# Fitting a helical minibinder to a HicB family protein

The binder in this run covered a surface of a HicB family protein made of a stretch of β-sheet, a neighboring helix and the adjoining loops. The strands presented valines, a leucine and histidines, the helix offered a mix of polar and nonpolar side chains, and charged residues lay around them.

The target sequence: MNTMTCKGYAARIEYSDEDGLFVGHIAGIRDVVGFHGETVKELRSAFAEALDDYLETCARLNRPAQKPYSGKLSLRLTPELHASVAVKAQLANQSINQWVSEVLSREAHA

The starting design, an 86-residue minibinder: SEELRREIADAAFPLILIIRSYGVDKKEGREKEINARLAMNDIREHLEEQGYEPETAALFEEVLRLLSEGDAEKALSFAEEKLASA

Predicted complex (target, then binder):
């Protein structure tokens, strides 16, 4: 999935037929921050402006700005577990990342 | 009550964010009308997702009324006053 990013935040973009433009919302946070534009250039500028205003407003009102989860995770494993994971991934014809992601997805849905 | 005052403050903050994010208070003409509608859509969606007490939900209705009348500056001031008074 392609997303527009700015300063570590991502936005989801939707087409608004009613207004003939694209509407964006900052993704991955509970706060609602919207913007719009008719072109990619306008959207990117509007996103940056809305994000700057969001950060400024949070600071002004003494509320912590929410940070989205990146989807990146760093793990520290015992050497024994690391080896076992590597073998499992190899037998499945997957990278370690692919195999671990599949296991985590299955367990997170359990 | 203290609990109600806290809920009102917690509700006022997202109202301020939504209004400011579209810059409704800073635009004129057709862009202001579009931005007000987009802000109202986000506000309605947020209100529907929350289980606010009636007194707190009334803040949303007043902001929606002011936005629908083109009074975005008053809507923002109203929300800011509610946050500050909590």
């Amino acid at each position: 999935m392609n997303t527009m990013t700015c300063k570590g935040y991502a936005a989801r973009i939707e087409y608004s037929d009613e207004d003939g433009l694209f509407v964006g919302h900052i993704a991955g946070i509970r706060d609602v921050v919207g913007f719009h534009g008719e072109t990619v250039k306008e959207l990117r500028s509007a996103f940056a402006e809305a994000l700057d205003d969001y950060l400024e407003t949070c600071a002004r009102l003494n509320r912590p700005a929410q940070k989205p989860y990146s989807g990146k995770l760093s793990l520290r494993l015992t050497p024994e577990l690391h080896a076992s994971v590597a073998v499992k991934a190899q037998l499945a014809n997957q990278s370690i990342n692919q195999w671990v992601s599949e296991v985590l997805s299955r367990e997170a849905h359990a | 009550s203290e609990e109600l005052r806290r809920e009102i403050a917690d509700a006022a903050f997202p109202l301020i964010l939504i209004i400011r994010s579209y810059g409704v208070d800073k635009k004129e003409g057709r862009e202001k009308e579009i931005n007000a509608r987009l802000a109202m859509n986000d506000i309605r969606e947020h209100l529907e997702e929350q289980g606010y007490e009636p007194e707190t939900a009334a803040l949303f209705e007043e902001v929606l009324r002011l936005l629908s009348e083109g009074d975005a500056e008053k809507a923002l001031s109203f929300a800011e006053e509610k946050l500050a008074s909590a």

The binder's first helix reached from the target's helix to its sheet, its second lay over the sheet, and its fourth also met the target's helix. All structures and outcomes here were computed by structure prediction, and none was measured. In each round a script made one or more mutations in the incumbent, the best binder so far, and the result was compared with that incumbent.

## The flanks of the site

Round 1 combined Asp10Arg and Ile18Val in the first helix with Leu83Glu in the fourth. Asp10 had formed a salt bridge with the target's Arg63, while Ile18 and Leu83 rested against its Val32 and Leu61, respectively. The calculation disfavored the set. Val18 still reached target Val32, and Glu83 stayed on Leu61 while pairing with Arg63, but Arg10 only grazed that arginine. Replacing an attractive charge with a repulsive one may have been the cost, although the mutations were not tested separately.

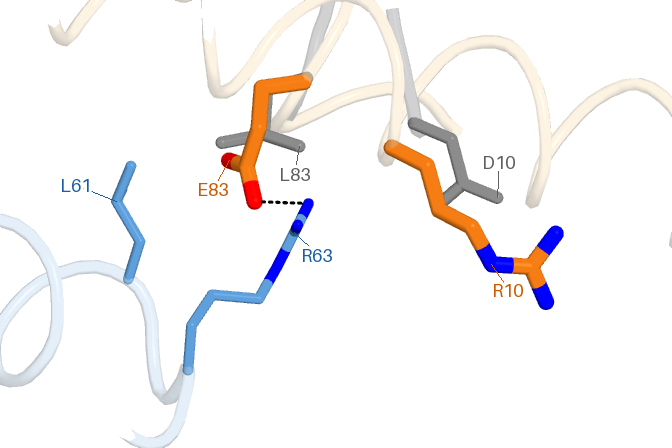
Leu83Glu and Asp10Arg beside target Leu61 and Arg63, with old side chains in gray, new ones in orange and target residues in blue. Here and below, any dashes link polar atoms that lie close in one sampled model; the text counts only contacts that most of the models share.

Round 2 made Asn41Arg in the second helix, where the asparagine had no lasting contact with the target. This mutation was favored by the calculation and entered the incumbent. Arg41 formed a salt bridge with target Glu14, and the binder's Ile34 settled against target Leu21. The long, positive side chain probably reached acidic surface that asparagine was too short to use.

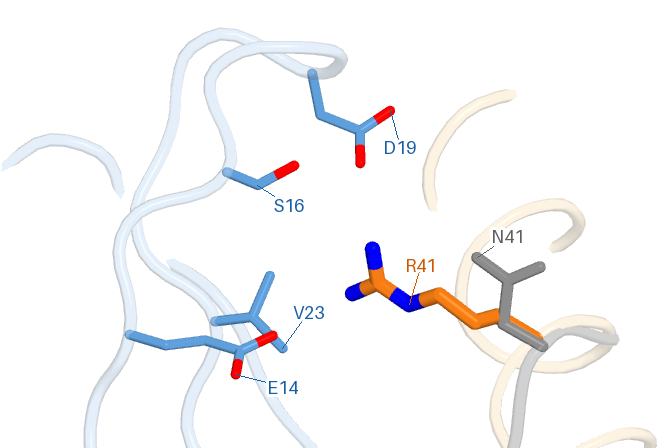
Asn41Arg with target Glu14, Ser16, Asp19 and Val23.

Round 3 tried Phe13His in the first helix, replacing a ring that lay against Leu61 and Arg63 at the end of the target's helix. It was strongly disfavored. His13 stayed in touch with the arginine but lost the leucine, suggesting that a smaller, more polar ring was a poor cover for this nonpolar spot.

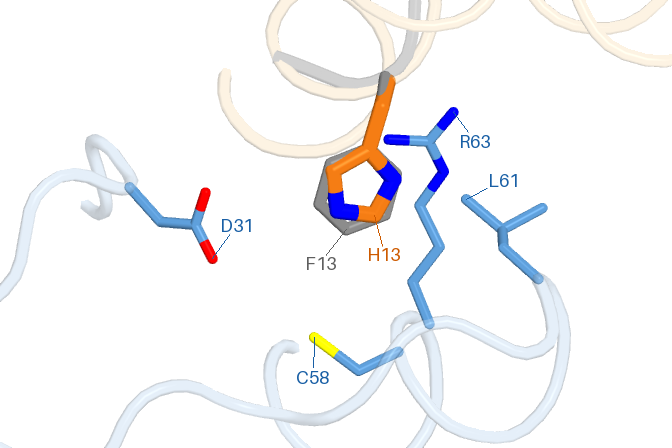
Phe13His with target Asp31, Cys58, Leu61 and Arg63.

## The face of the sheet

Round 4 brought together Ala12Leu in the first helix and Glu31Gln and Leu38Phe in the second. Ala12 had no regular partner, Glu31 brushed the target's His36, and Leu38 sat on its Val23 and His36. The calculation disfavored the combination. Leu12 remained uninvolved, Gln31 hydrogen-bonded to target His36, and Phe38 extended its reach to target Ser16, Asp19 and Leu21. Among other shifts, the binder's Ile16 left target Leu61 and its Ile34 left target Leu21. The bulkier ring may have gained local contacts by unseating other residues, but the blame cannot be assigned to it alone.

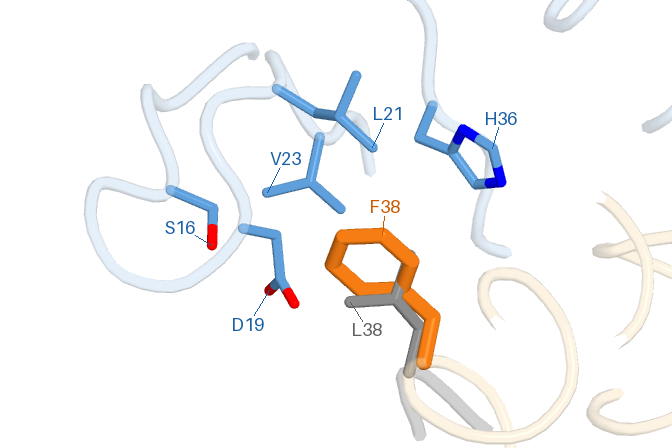
Leu38Phe with target Ser16, Asp19, Leu21, Val23 and His36.

In round 5 the mutations were Leu17Trp and Tyr22Val in the first helix and Asp42Asn in the second. Leu17 had nestled among target Asp31, Tyr54 and Thr57. Tyr22 and Asp42 both hydrogen-bonded to target His25, with the tyrosine also covering the target's Gly34 and Phe35 and the aspartate touching its Val32. This variant was strongly disfavored, and the prediction could no longer place the binder reliably. Crowding by tryptophan and disruption around the histidine were both plausible, but there were no trustworthy contacts to inspect.

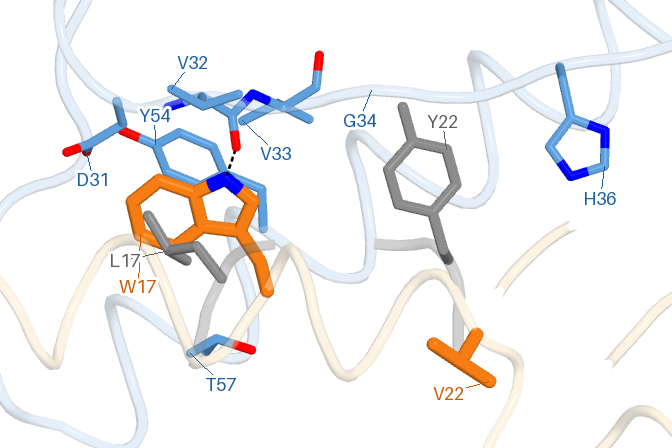
Leu17Trp and Tyr22Val with target Asp31, Val32, Val33, Gly34, His36, Tyr54 and Thr57.

Round 6 introduced Ile16Arg, Asp42Leu and Leu83Phe. Ile16 and Leu83 had both leaned on target Leu61, while Asp42 engaged target His25 and Val32. The calculation heavily disfavored the result and left the binder's position uncertain. A leucine side chain cannot hydrogen-bond to histidine, and arginine brings charge to a nonpolar contact, so several parts of the interface may have suffered at once.

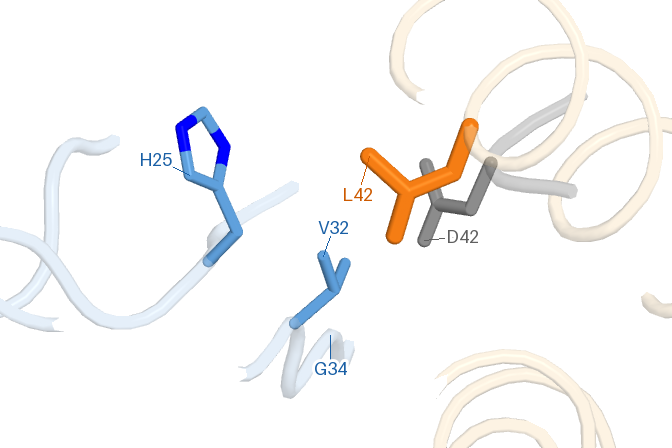
Asp42Leu with target His25, Val32 and Gly34.

## Along the target's helix

Round 7 made Phe13Asp, putting a short acid where the ring had met target Leu61 and Arg63. It was disfavored by a wide margin. Asp13 formed a salt bridge with Arg63 but no longer touched Leu61, and that arginine lost both its salt bridge to binder Asp10 and its hydrogen bond to the backbone of binder Ala9. The new ion pair apparently displaced existing interactions while sacrificing nonpolar packing.

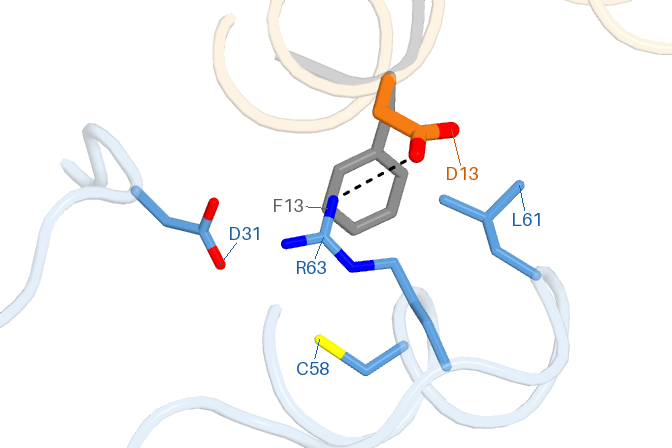
Phe13Asp with target Asp31, Cys58, Leu61 and Arg63.

Round 8 combined Phe13Glu, Arg20Lys and Asp42Leu. Phe13 had covered target Leu61 and Arg63, and Asp42 had bonded to target His25. Arg20, in the first helix, had a salt bridge to the target's Asp53 and a hydrogen bond to its Thr57, close to the like charge of its Arg60. The calculation strongly disfavored this set, and no dependable arrangement of the complex emerged. Lysine keeps the positive charge but lacks arginine's broad hydrogen-bonding group; whether that mattered could not be separated from the other changes.

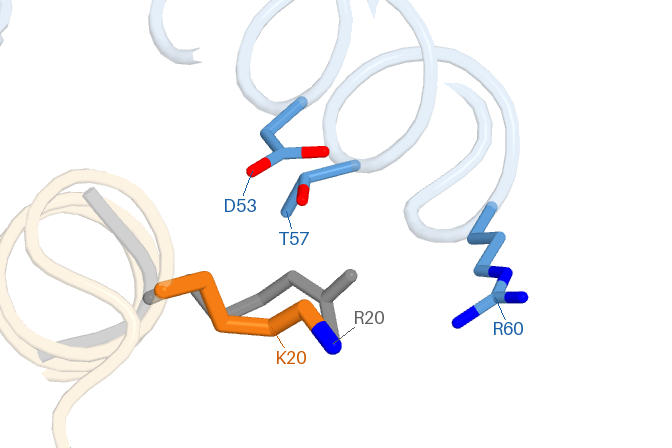
Arg20Lys with target Asp53, Thr57 and Arg60.

Phe13Tyr, in round 9, added a hydroxyl to the ring lying on target Leu61 and Arg63. The mutation was disfavored. Tyr13 retained both contacts, which may explain why it cost less than histidine or aspartate, but the backbone of binder Ala9 lost its hydrogen bond to Arg63. Perhaps the hydroxyl disturbed the placement of that arginine.

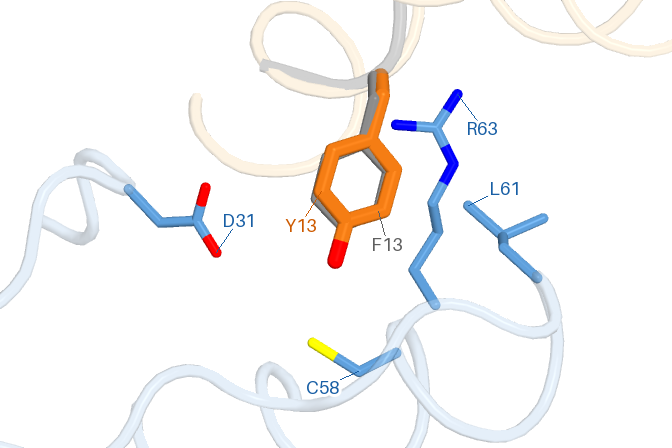
Phe13Tyr with target Asp31, Cys58, Leu61 and Arg63.

## Around the target's His25

Round 10 tested Asp42Gln, changing the residue that hydrogen-bonded to target His25 and lay against both it and Val32. The calculation disfavored it. Gln42 kept only the valine contact, and binder Tyr22 slipped off target Phe35; a new salt bridge from binder Lys26 to target Asp53 did not compensate. The longer, neutral amide seemed unable to meet the histidine as the short carboxylate had.

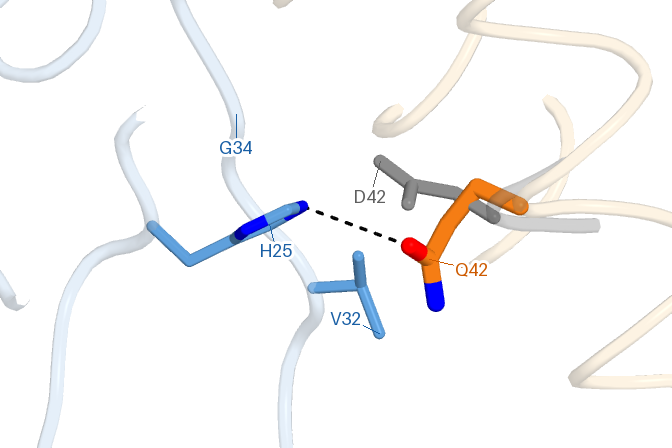
Asp42Gln with target His25, Val32 and Gly34.

Round 11 removed that same side chain from between target His25 and Val32 with Asp42Gly. This was strongly disfavored. Gly42 held no persistent contact with the target, and binder Ile34 came off target Leu21. Losing the valine as well as the histidine would fit a larger penalty than glutamine's, and glycine may also have loosened the helix.

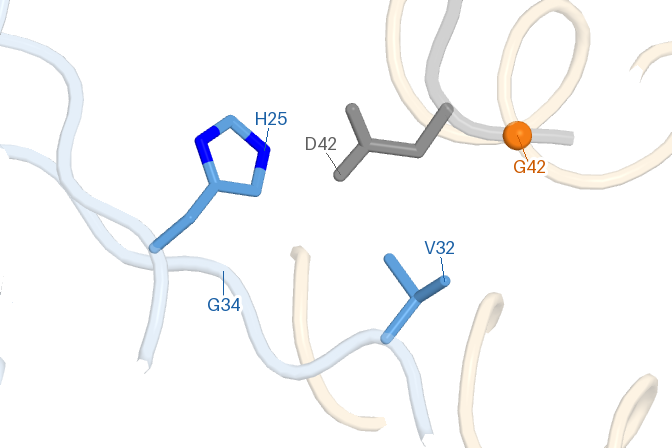
Asp42Gly with target His25, Val32 and Gly34.

## The helix end and the edge of the sheet

In round 12, Phe13Thr put a small, branched residue in place of the ring on target Leu61 and Arg63. The calculation disfavored the exchange. Thr13 touched only Arg63, and binder Ile16 also lost Leu61, while the contacts made by binder Ala9 and Ile34 disappeared. Threonine was probably too short to span both target residues.

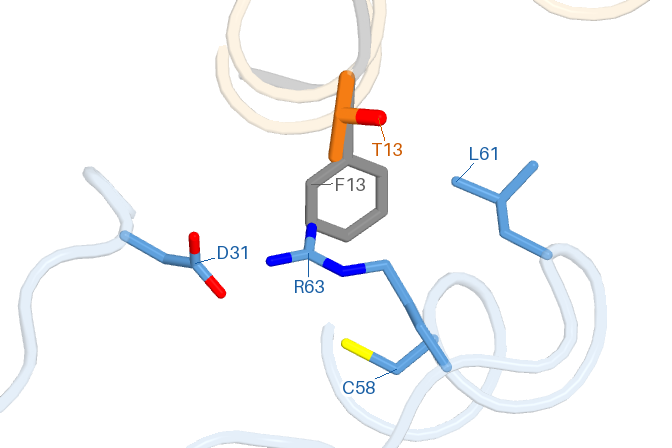
Phe13Thr with target Asp31, Cys58, Leu61 and Arg63.

Round 13 made Ser21Asn in the first helix. The serine had fitted against target Val33 and Gly34, hydrogen-bonding to the glycine's backbone. Asparagine was disfavored. It kept the valine contact but lost the glycine altogether, and a salt bridge between binder Glu80 and target Arg60 also went. So close an approach to the strand likely suited a small hydroxyl better than a larger amide.

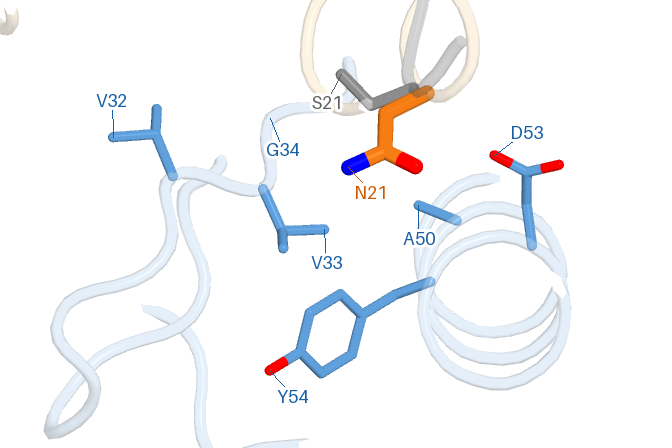
Ser21Asn with target Val32, Val33, Gly34, Ala50, Asp53 and Tyr54.

Round 14 tried Asn35Met in the second helix, where the asparagine hydrogen-bonded to target His36. The calculation was essentially indifferent, and the incumbent stayed. Met35 lay against His36, while binder Leu38 lost that histidine and binder Ile34 shifted from target Leu21 to Asp19. Packing appeared to substitute for the hydrogen bond at about equal value.

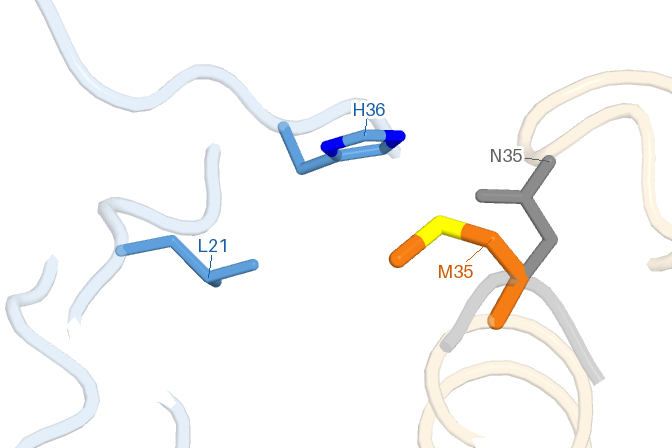
Asn35Met with target Leu21 and His36.

Phe13Leu, in round 15, offered an aliphatic replacement for the ring touching target Leu61 and Arg63. It was disfavored by the calculation. Leu13 reached only Arg63, which lost its links to binder Ala9 and Asp10, and binder Ile16 parted from Leu61. Hydrophobicity alone seemed insufficient: among the single mutations here, only tyrosine, with the same six-membered ring, had preserved the contact with Leu61.

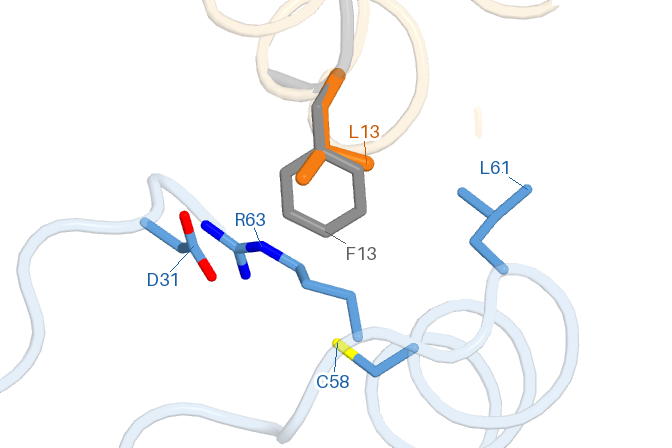
Phe13Leu with target Asp31, Cys58, Leu61 and Arg63.

## The binder's loop and second helix

Round 16 combined Asp25Tyr, in the loop after the first helix, with Lys32Ala and Ile34Leu in the second. Neither Asp25 nor Lys32 had a consistent partner on the target, while Ile34 rested on target Leu21. The calculation favored this set, and all three mutations joined Arg41 in the incumbent. Leu34 touched target Asp19 as well as Leu21, whereas Tyr25 and Ala32 made no stable contact. Leucine's different branching may have improved the fit, but effects on the binder's own shape, such as alanine's preference for helices, could also have contributed.

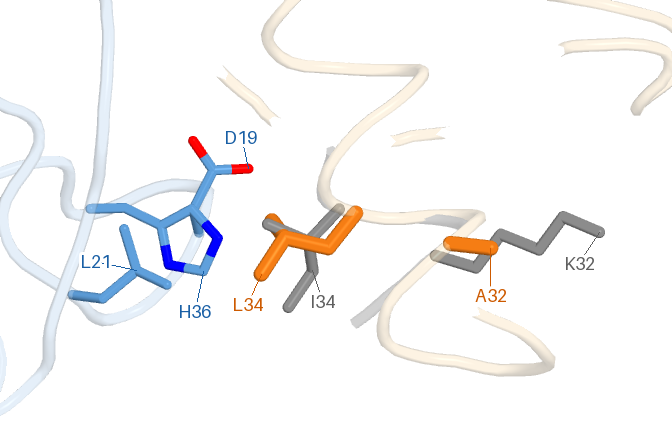
Ile34Leu and Lys32Ala with target Asp19, Leu21 and His36.

Round 17 made Val24Pro in the same loop, at a residue with no sustained target contact. It was favored and carried forward. Pro24 did not engage the target either, so contacts do not explain the gain. Proline restricts the backbone and may have steadied the turn between the two main interface helices.

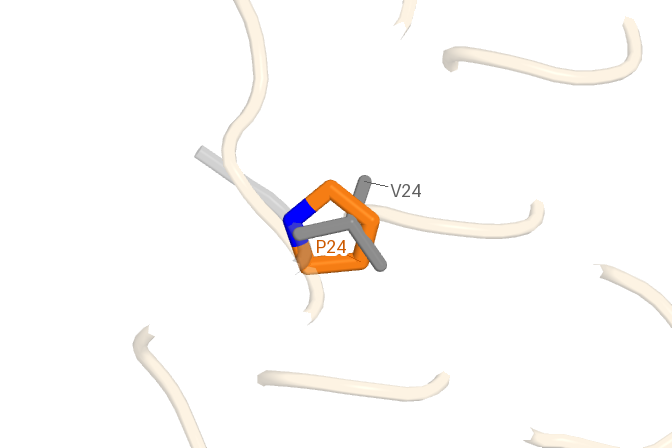
Val24Pro, with no target residue near enough to be drawn.

## What this surface asks of a binder

The best design came from round 17 and carried Val24Pro, Asp25Tyr, Lys32Ala, Ile34Leu and Asn41Arg. The calculation strongly favored it over the starting design, and its interface was predicted with confidence. In this model Arg41 paired with target Glu18 and Asp19 instead of Glu14, suggesting that several nearby acids could serve as its partner.

Its sequence: SEELRREIADAAFPLILIIRSYGPYKKEGREAELNARLAMRDIREHLEEQGYEPETAALFEEVLRLLSEGDAEKALSFAEEKLASA

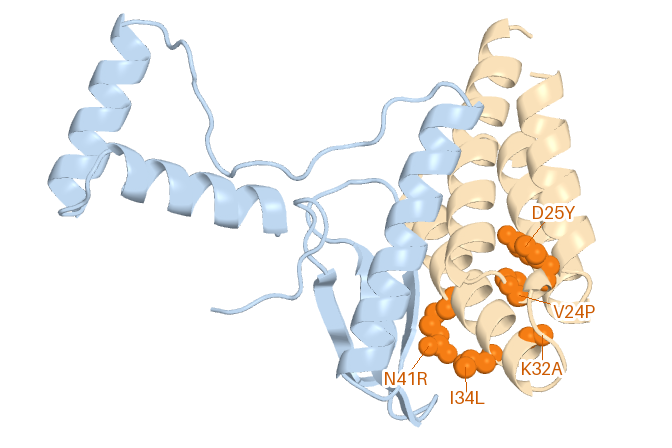
The whole final complex, with the target in pale blue, the binder in pale orange and side chains that differ from the start as orange spheres.

The predictions favor a binder with phenylalanine at position 13 to span target Leu61 and Arg63, aspartate at 42 to meet target His25, a small serine at 21 against the backbone of target Gly34, and arginine at 41 facing the acidic patch. Around these, the best model retained nonpolar residues at binder positions 16, 17, 18, 38 and 83, along with Asp10, Arg20 and Tyr22 as partners for target Arg63, Asp53 and His25, though these positions were only ever changed in combinations. The predictions also favor proline at binder position 24 and, as a group, Tyr25, Ala32 and Leu34, while position 35 accepts either asparagine or methionine. They argue against shrinking the ring at 13 or making it polar, swapping the acid at 42 for a longer amide or glycine, and enlarging the serine at 21 to asparagine. A new salt bridge or a broader contact is no assurance of better predicted binding when existing interactions are lost along the way.